Mutating a nanobody against a YkgJ family cysteine cluster protein

We begin with a nanobody of 125 residues, sitting with all three CDR loops against its target, a YkgJ family cysteine cluster protein from a Thermoprotei archaeon. Every structure and every effect on binding that follows is computed, not measured.

The target sequence: MQIKVSKNIRKIKFRCVKCGNCCKAFLYEKWRLELYRNEVEYLEKIGYKDFYYQRSGSFFMRTSSHGCYFLQGNRCQLILRHKWYPWNCSLFPLQLVKTAEIIEIRLNPAAEDICNGIGYGKYLNNRIREIINQVKYFMTYGEPDIYGRRFYSRKDE

The starting nanobody: EVQLLESGGGLVQPGGSLRLSCAASGRTFSLVRQGWFRQAPGKGREFVATITILNGRTYYGDSVKGRFTISRDNSKNTAYLQMNSLRAEDTAVYYCAAARRFAGRDFGESVYNYWGQGTQVTVSS

The predicted pose of the binder on its target:
Amino acid sequence: MQIKVSKNIRKIKFRCVKCGNCCKAFLYEKWRLELYRNEVEYLEKIGYKDFYYQRSGSFFMRTSSHGCYFLQGNRCQLILRHKWYPWNCSLFPLQLVKTAEIIEIRLNPAAEDICNGIGYGKYLNNRIREIINQVKYFMTYGEPDIYGRRFYSRKDE
Amino acid sequence: EVQLLESGGGLVQPGGSLRLSCAASGRTFSLVRQGWFRQAPGKGREFVATITILNGRTYYGDSVKGRFTISRDNSKNTAYLQMNSLRAEDTAVYYCAAARRFAGRDFGESVYNYWGQGTQVTVSS
């Protein structure tokens, strides 16, 4: 399994401005946010229920007419209350595209349409490096590292 | 299930201006962008401009950049194309288009799900 980085994403700047729009993207095209079992178990352990559904053996975040289950107003309640969010949320504005032999890190197709932070802040170089390390962890252990690293940066508040 | 209605086309002299409107109706909550394409006689459809509905980013084709401006009134679900410094080569049928899926920096015709009937713009002395 090789890790590939899509061309030109290192030239993109990003800073989260807490617009909430990525959490509303599930209202369009009926996108699904995959959760991993250890993430579901963590959220259940800290007191949440009924935030996911299952399809074909995988877990997905529930949505409402307003977006993600944890979105209130323009603020993600997981970030606000716990300084934590699911791995697939932490990848935004990037995404992973998997084939049989390659995991590719690409710009999420929604990012420029919905995110007010694209074009501002820092280049994605450090984030790409962090994502590569996270993918290596996932390839080794079969699950994301939910305890060993902060998903939430003080500068992203 | 989305209808797009263009207006504002017509005849204008070179160097003149026109403003096109595109009103969207129906299930508009699903739309993520509105835009404009044009087709001159004997040519294929050319991307002109698009605006992203959620965050208001704008993109332009190279042939119109700096002369045309796209905008949107979210309360009216209406996109506008302000066309300044018009040239004879801007003569075309202008089509409003809208998309319901995210496509990044892809501005091809296949990205856009809904199309208006077109409005004629003629630039002639």

Residues are numbered sequentially along each chain, not by an antibody scheme. Much of the site is a short target helix containing E112, D113 and I114, together with the loops on either side. From CDR1, the binder's R33 forms a salt bridge with target D113, and its V32 rests on target Y28. From CDR2, T52 lies against target D113, and L54 against target N21 and I114, while the binder's N55 and R57 hydrogen-bond to the target backbone between E112 and I118. From CDR3, R101 touches target E29, and F102 settles among target Y28, W31, A110, D113 and I114. The binder's G104 bonds backbone to backbone with target P109, and its R105 pairs with target E112.

Each round mutates the best nanobody so far, which we call the reference, and is judged against it.

Round one combines F29Y in CDR1 with Y59K in CDR2, and the computed interface is likely about as good as the starting one. Either ring at position 29 only grazes target Y28, and the lysine gives up a marginal contact with target E112. Some CDR2 hydrogen bonds to the target backbone rearrange, but both mutations seem peripheral, and neither is kept.

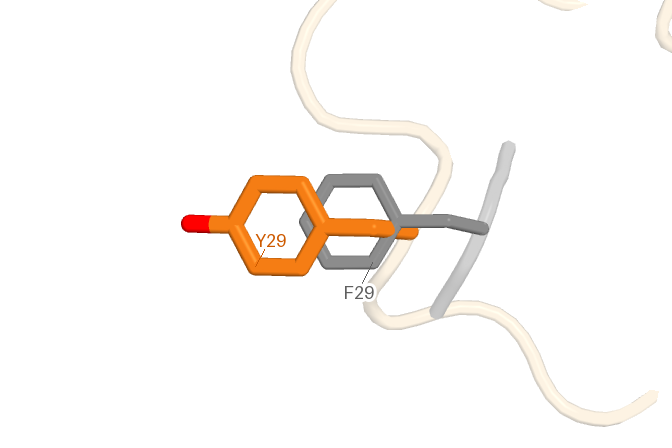
F29Y has no target residue near enough to draw; in close-ups, the old side chain is gray, the new one orange and target residues blue. In every panel, a dashed line is a polar contact in that particular model; the text follows the consensus of the predictions, so the two can differ.

In round two we apply T52S in CDR2, and predicted binding is enhanced. Threonine simply rested against target D113. Serine stays in contact and adds a hydrogen bond to it, and the binder's R33 now packs against that aspartate too. Losing the methyl group may free the hydroxyl to turn toward the carboxylate. T52S joins the reference.

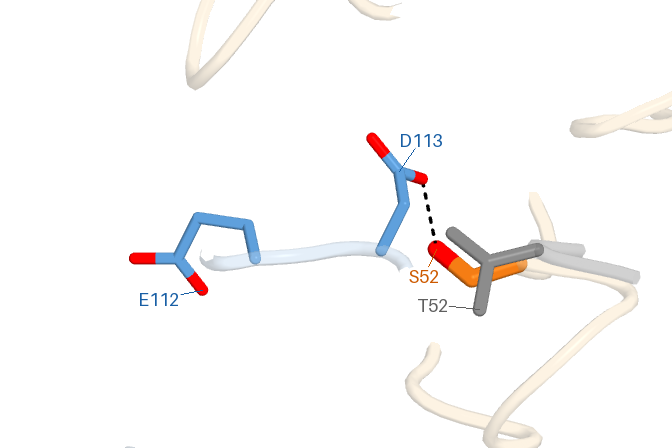
T52S beside target E112 and D113.

Round three is F102Y in CDR3, and the calculation suggests better binding. Both rings lie among target Y28, E29, A110, D113 and I114, and both residues use their backbone to hydrogen-bond to target E29. A hydroxyl may suit these partly polar surroundings, but the contacts do not explain the gain. We carry F102Y forward with T52S.

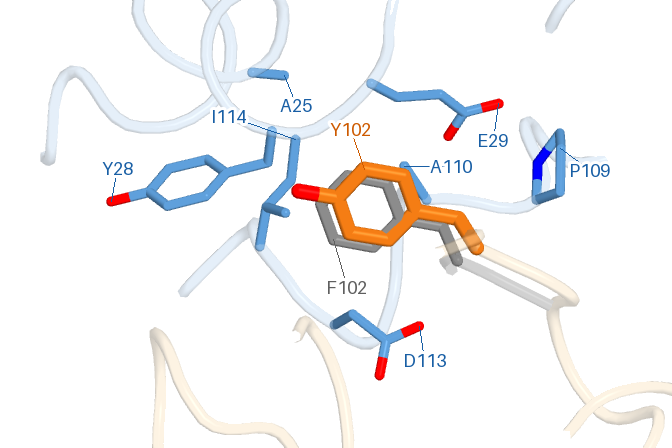
F102Y among target Y28, E29, P109, A110, D113 and I114.

In round four, the Y59L variant in CDR2 is predicted to bind about as well as the reference. The tyrosine only brushed target E112, and leucine finds no lasting partner. The binder's R57 gains a salt bridge to target E112 and its R105 reaches target I12, with no evident net benefit. Tyrosine stays.

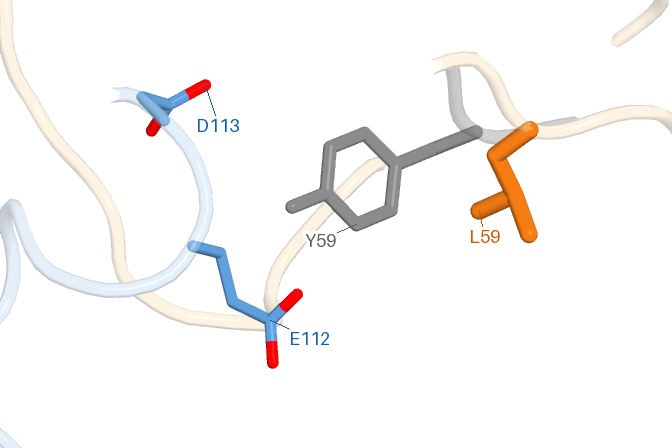
Y59L with target E112 and D113.

Round five tries Y102K in CDR3, and the computed interface is likely far worse than the reference's. The tyrosine spanned target Y28 and the helix carrying D113 and I114. With lysine, the nanobody cannot be placed reliably, so we have no new contacts to read. Presumably a flexible, charged chain cannot replace the broad face that phenylalanine and tyrosine both offer. We keep Y102.

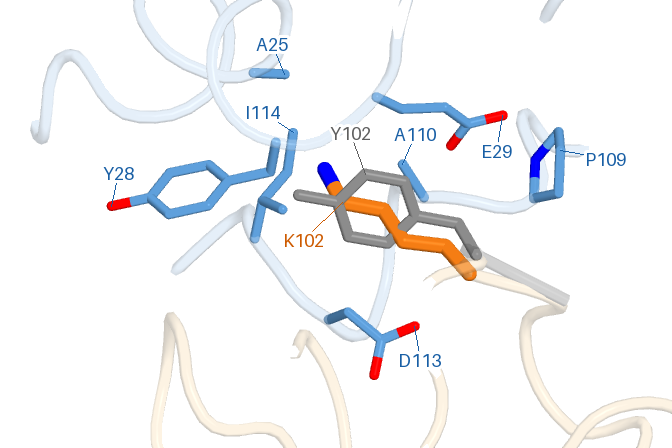
Y102K, overlaid on the earlier design's pose, among target Y28, E29, A110, D113 and I114.

With R33I applied to CDR1 in round six, binding is expected to fall sharply. Arginine both lay against target D113 and paired with its charge, whereas the variant has no dependable binding arrangement. Isoleucine is short, branched and uncharged, so it probably leaves that carboxylate short of a partner. The reference stands.

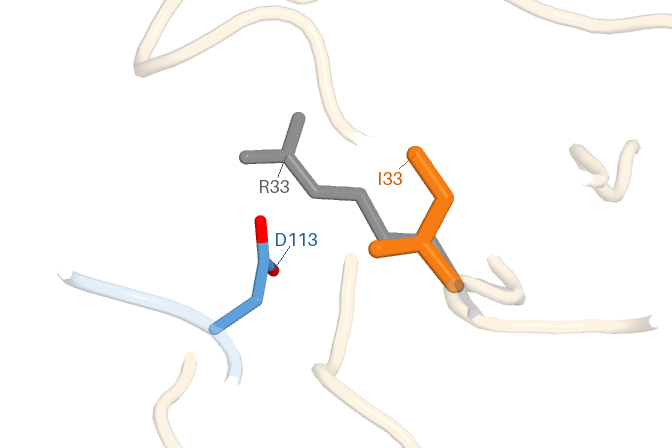
R33I, superimposed on the earlier design's pose, next to target D113.

Round seven brings S52N to CDR2, and scoring suggests much poorer binding. Serine was hydrogen-bonded to target D113. Asparagine can donate such bonds too, yet the model no longer settles on a clear complex. Its larger amide may have the wrong geometry for a spot that suits a small hydroxyl. Serine remains.

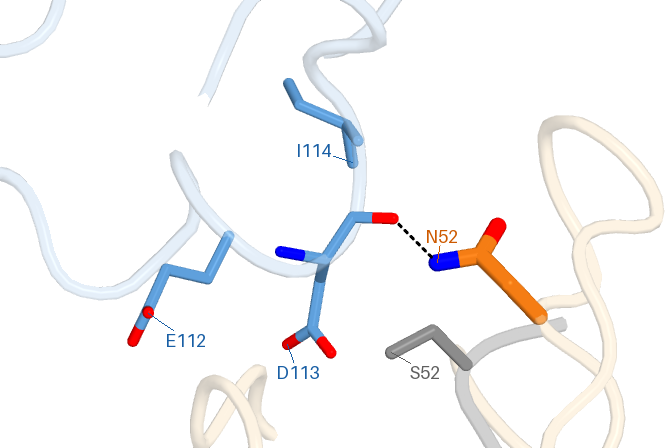
S52N near target E112, D113 and I114.

Round eight pairs R33K in CDR1 with A103F in CDR3, and this variant is predicted to be a far worse binder. In the reference, R33 holds target D113, and the binder's A103 hardly reaches target P109. The variant's placement is too uncertain to interpret. Lysine keeps the charge but lacks arginine's flat, forked end, while phenylalanine adds considerable bulk. Either or both could be responsible, and we keep neither.

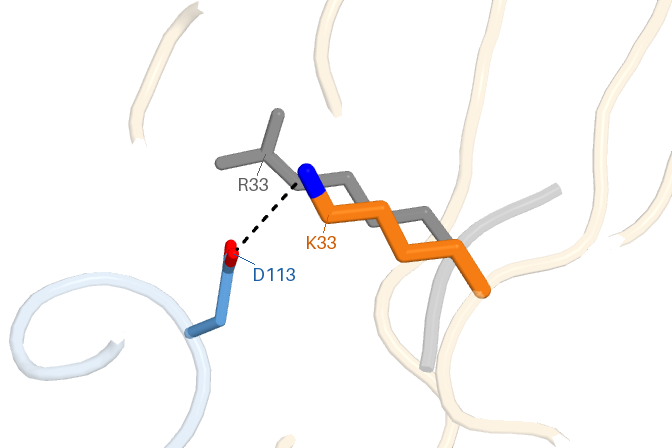
R33K with target D113.

Round nine is R33Y in CDR1, and its modelled interface is likely worse than that of the reference. Tyrosine still lies against target D113, but a hydrogen bond replaces the salt bridge. Its neighbours shift as well: the binder's Y59 now engages target D113, its S52 bonds to that residue's backbone instead of the side chain, and its R57 lets go of the backbone at target E112 and C115. A neutral donor appears to be only a partial substitute, so arginine stays.

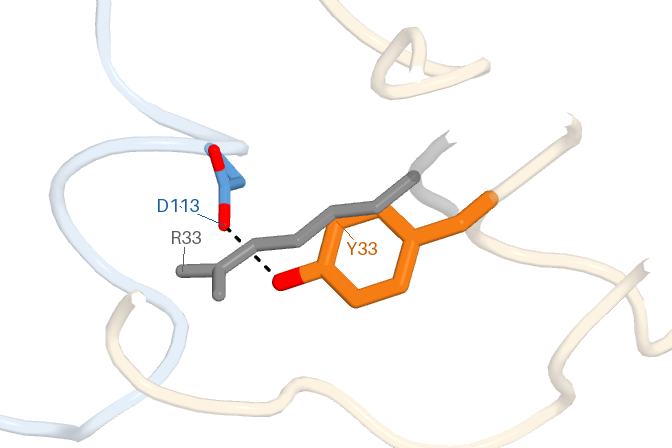
R33Y beside target D113.

In round ten we apply G104V in CDR3, and expected binding is reduced. Valine makes nonpolar contact with target L107 and P109, but glycine's backbone hydrogen bond to that proline disappears. The binder's Y102 also loses its contact with target Y28 and its hydrogen bond to target E29. A branched side chain probably shifts the loop, costing more than the new packing returns. Glycine is retained.

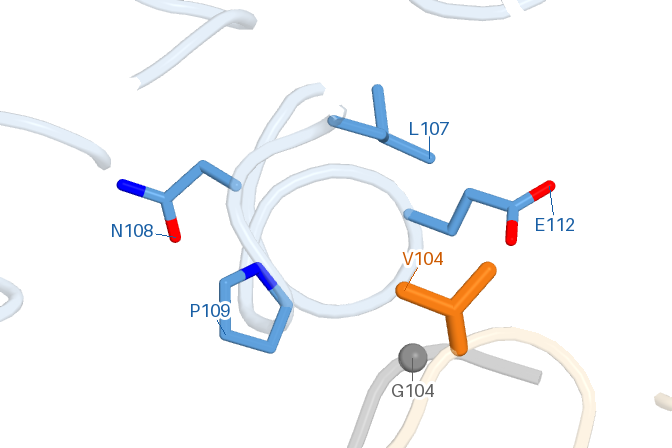
G104V near target L107, N108, P109 and E112.

Round eleven makes two CDR2 mutations, N55I and Y59R, and the calculation points to much better binding. Isoleucine gives up asparagine's hydrogen bonds to the backbone of target E112 and D113, stays against target D113 and I114, and extends to target N116. Arginine forms a salt bridge with target E112, which the tyrosine had only skimmed. Over in CDR3, R105 gains contact with target I12 and F107 with target E112, while the binder's Y102 loses its hydrogen bond to target E29. Wider packing and the added charge pair are both plausible causes, and we cannot divide the credit. Both mutations enter the reference.

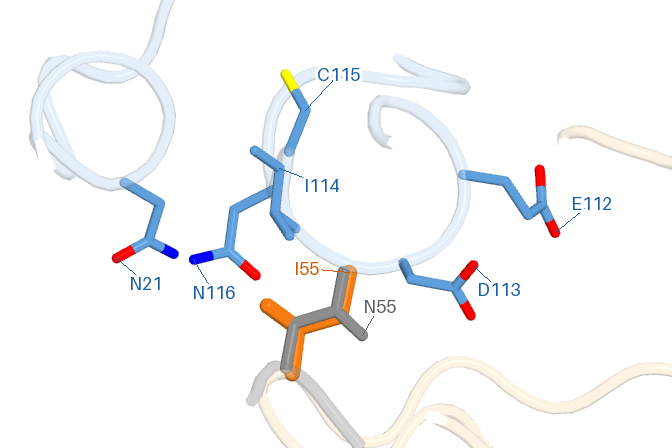
N55I among target N21, E112, D113, I114, C115 and N116.

In round twelve, the S52K variant in CDR2 is modelled as a worse binder than this new reference. Lysine gains a salt bridge to target E112, but serine's hydrogen bond to target D113 goes. The binder's R57 also loses its bonds to the backbone of target E112 and C115, and its packing against target I118. The long chain seems to win its charge pair by disturbing a neighbour, so we stay with serine.

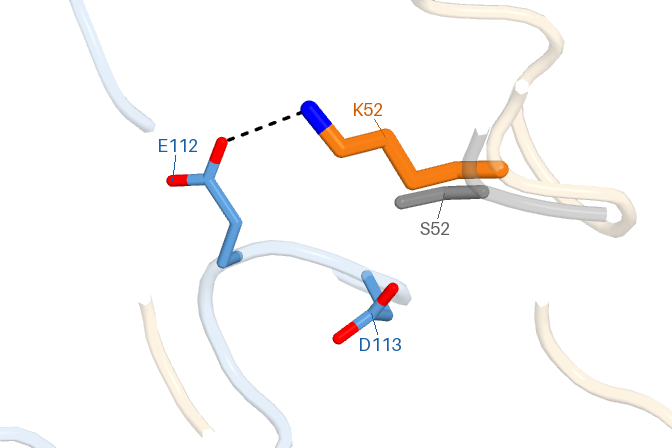
S52K with target E112 and D113.

Round thirteen combines R33S in CDR1 with R105K in CDR3, and the computed interface is likely far worse. The first arginine paired with target D113, while the second paired with target E112 and lay along target I12 and L107. No trustworthy complex emerges without them. The earlier results at position 33 make R33S the natural suspect, although this round does not separate the two. Both are discarded.

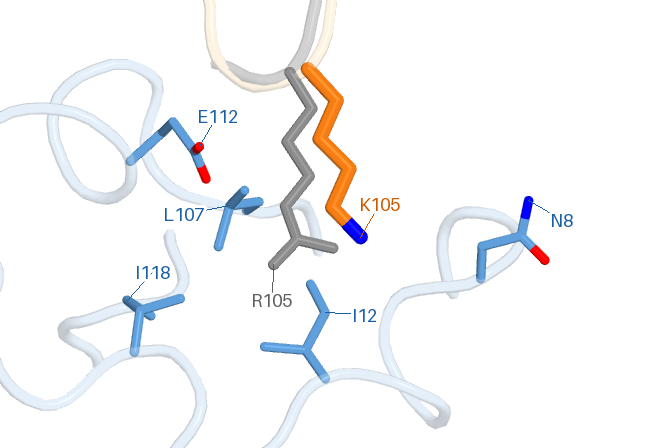
R105K, placed on the earlier design's pose, near target N8, I12, L107, E112 and I118.

With F107G applied to CDR3 in round fourteen, predicted binding is reduced. The ring rested on target E112, and glycine makes no persistent contact. The binder's S52 also moves its hydrogen bond from the side chain of target D113 to the backbone. Lost packing and perhaps a looser loop could account for the drop. Phenylalanine stays.

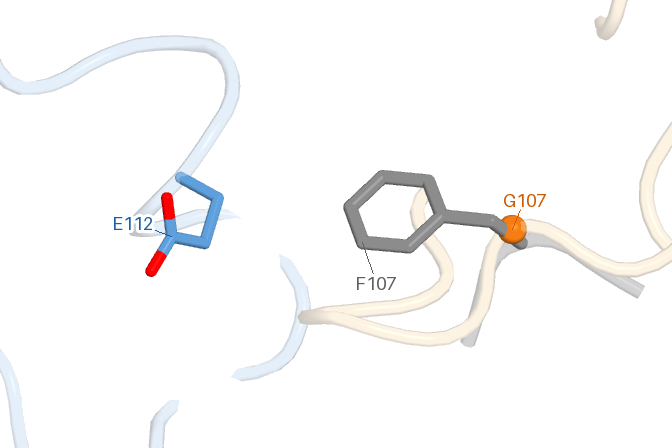
F107G next to target E112.

Round fifteen is R105Q in CDR3, and scoring suggests essentially unchanged binding. Glutamine covers target I12, L107 and E112 just as arginine did, with a hydrogen bond to the glutamate in place of the salt bridge. Here, reach and a polar tip may matter more than charge. With no gain, the reference keeps arginine.

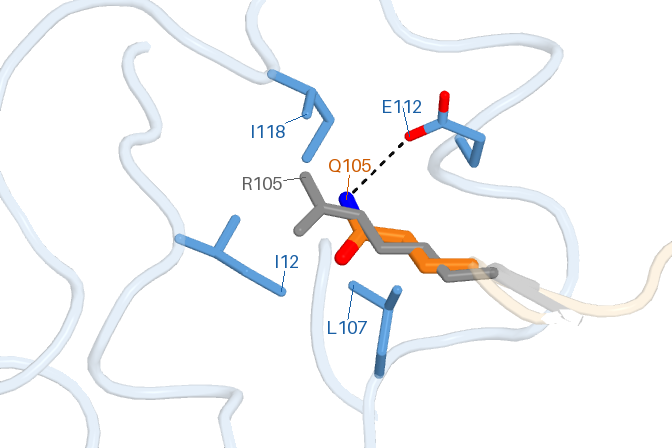
R105Q among target I12, L107, E112 and I118.

In round sixteen, the L54F variant in CDR2 is expected to be about as good a binder as the reference. Leucine touched target N21 and I114. Phenylalanine keeps the first but trades the second for target F26 and L27. Meanwhile, the binder's Y102 gains a hydrogen bond to the backbone of target L27 and stops packing against target Y28 and E29. The exchanges appear to cancel, and leucine remains.

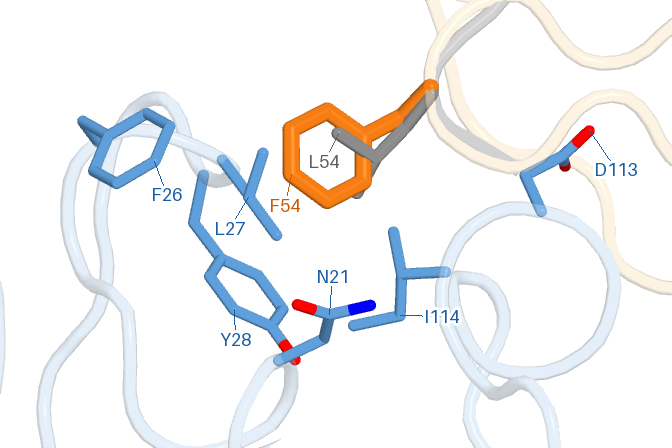
L54F near target N21, F26, L27, Y28 and I114.

Round seventeen tries R57Y in CDR2, and the modelled interface is likely much worse than the reference's. Arginine hydrogen-bonded to the backbone of target E112, C115 and I118, and rested against that isoleucine. With tyrosine, where the nanobody sits becomes uncertain. Arginine's tip can serve several carbonyl oxygens at once, which a lone hydroxyl on a rigid ring probably cannot match. We keep R57.

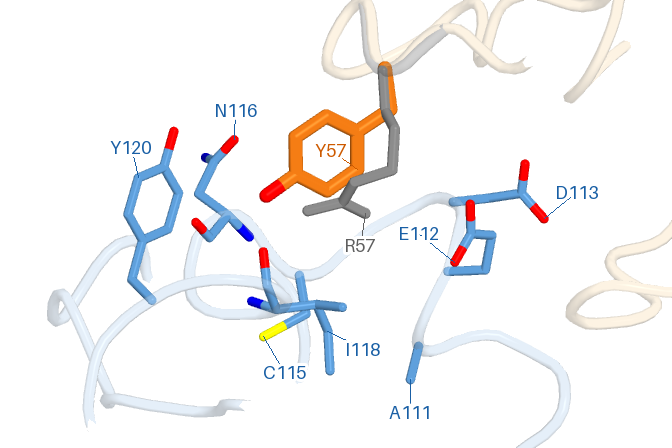
R57Y, overlaid on the earlier design's pose, with target residues including E112, C115, N116 and I118.

With L54S applied to CDR2 in round eighteen, binding is predicted to be greatly reduced. Leucine bridged target N21 and I114, and the serine variant yields no convincing placement. Since phenylalanine was tolerated, this position seems to need hydrophobic bulk more than one exact shape. The mutation is dropped.

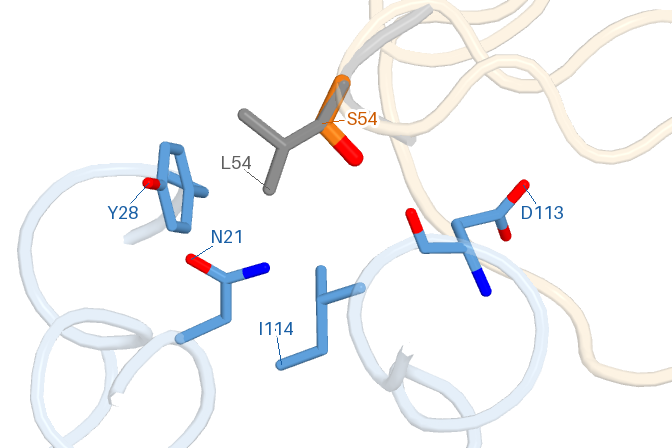
L54S, superimposed on the earlier design's pose, near target N21, Y28, D113 and I114.

The best design overall is therefore the one from round eleven, carrying T52S, N55I, Y59R and F102Y. It is predicted to bind far better than the start, and its interface is modelled with confidence.

The final sequence: EVQLLESGGGLVQPGGSLRLSCAASGRTFSLVRQGWFRQAPGKGREFVATISILIGRTRYGDSVKGRFTISRDNSKNTAYLQMNSLRAEDTAVYYCAAARRYAGRDFGESVYNYWGQGTQVTVSS

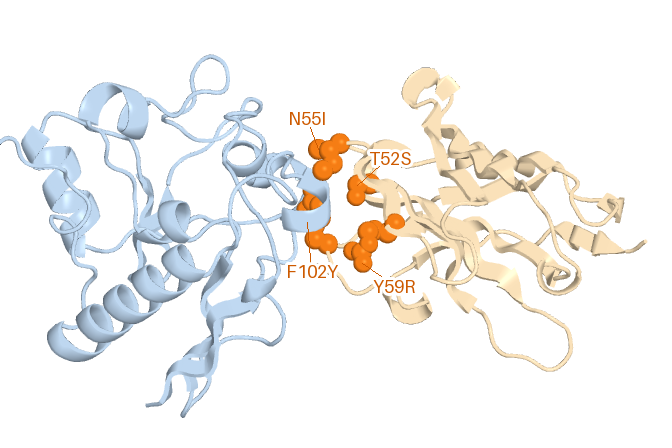
The whole final complex, with the target pale blue, the binder pale orange and the side chains that differ from the start as orange spheres.

So what does this target want? The predictions favor a binder that surrounds the acidic target pair E112 and D113 with well-placed donors and positive charges. On the binder, that means arginine at 33 and a small serine at 52 for the aspartate, and arginine at 57 for the adjoining target backbone. Isoleucine at 55 and arginine at 59 are favored as a pair, and position 105 accepts arginine or glutamine.

Around this polar centre, the predictions favor an aromatic ring at binder position 102, preferably tyrosine, a sizeable hydrophobic residue at 54, phenylalanine at 107, and glycine at 104, where the two backbones meet. They argue against replacing the arginines at 33 and 57, enlarging 52 or 104, or exchanging the packing residues at 54, 102 and 107 for tiny or charged ones. Even on this acidic patch, an extra salt bridge is not expected to help if it comes at the cost of the hydrogen bonds already there.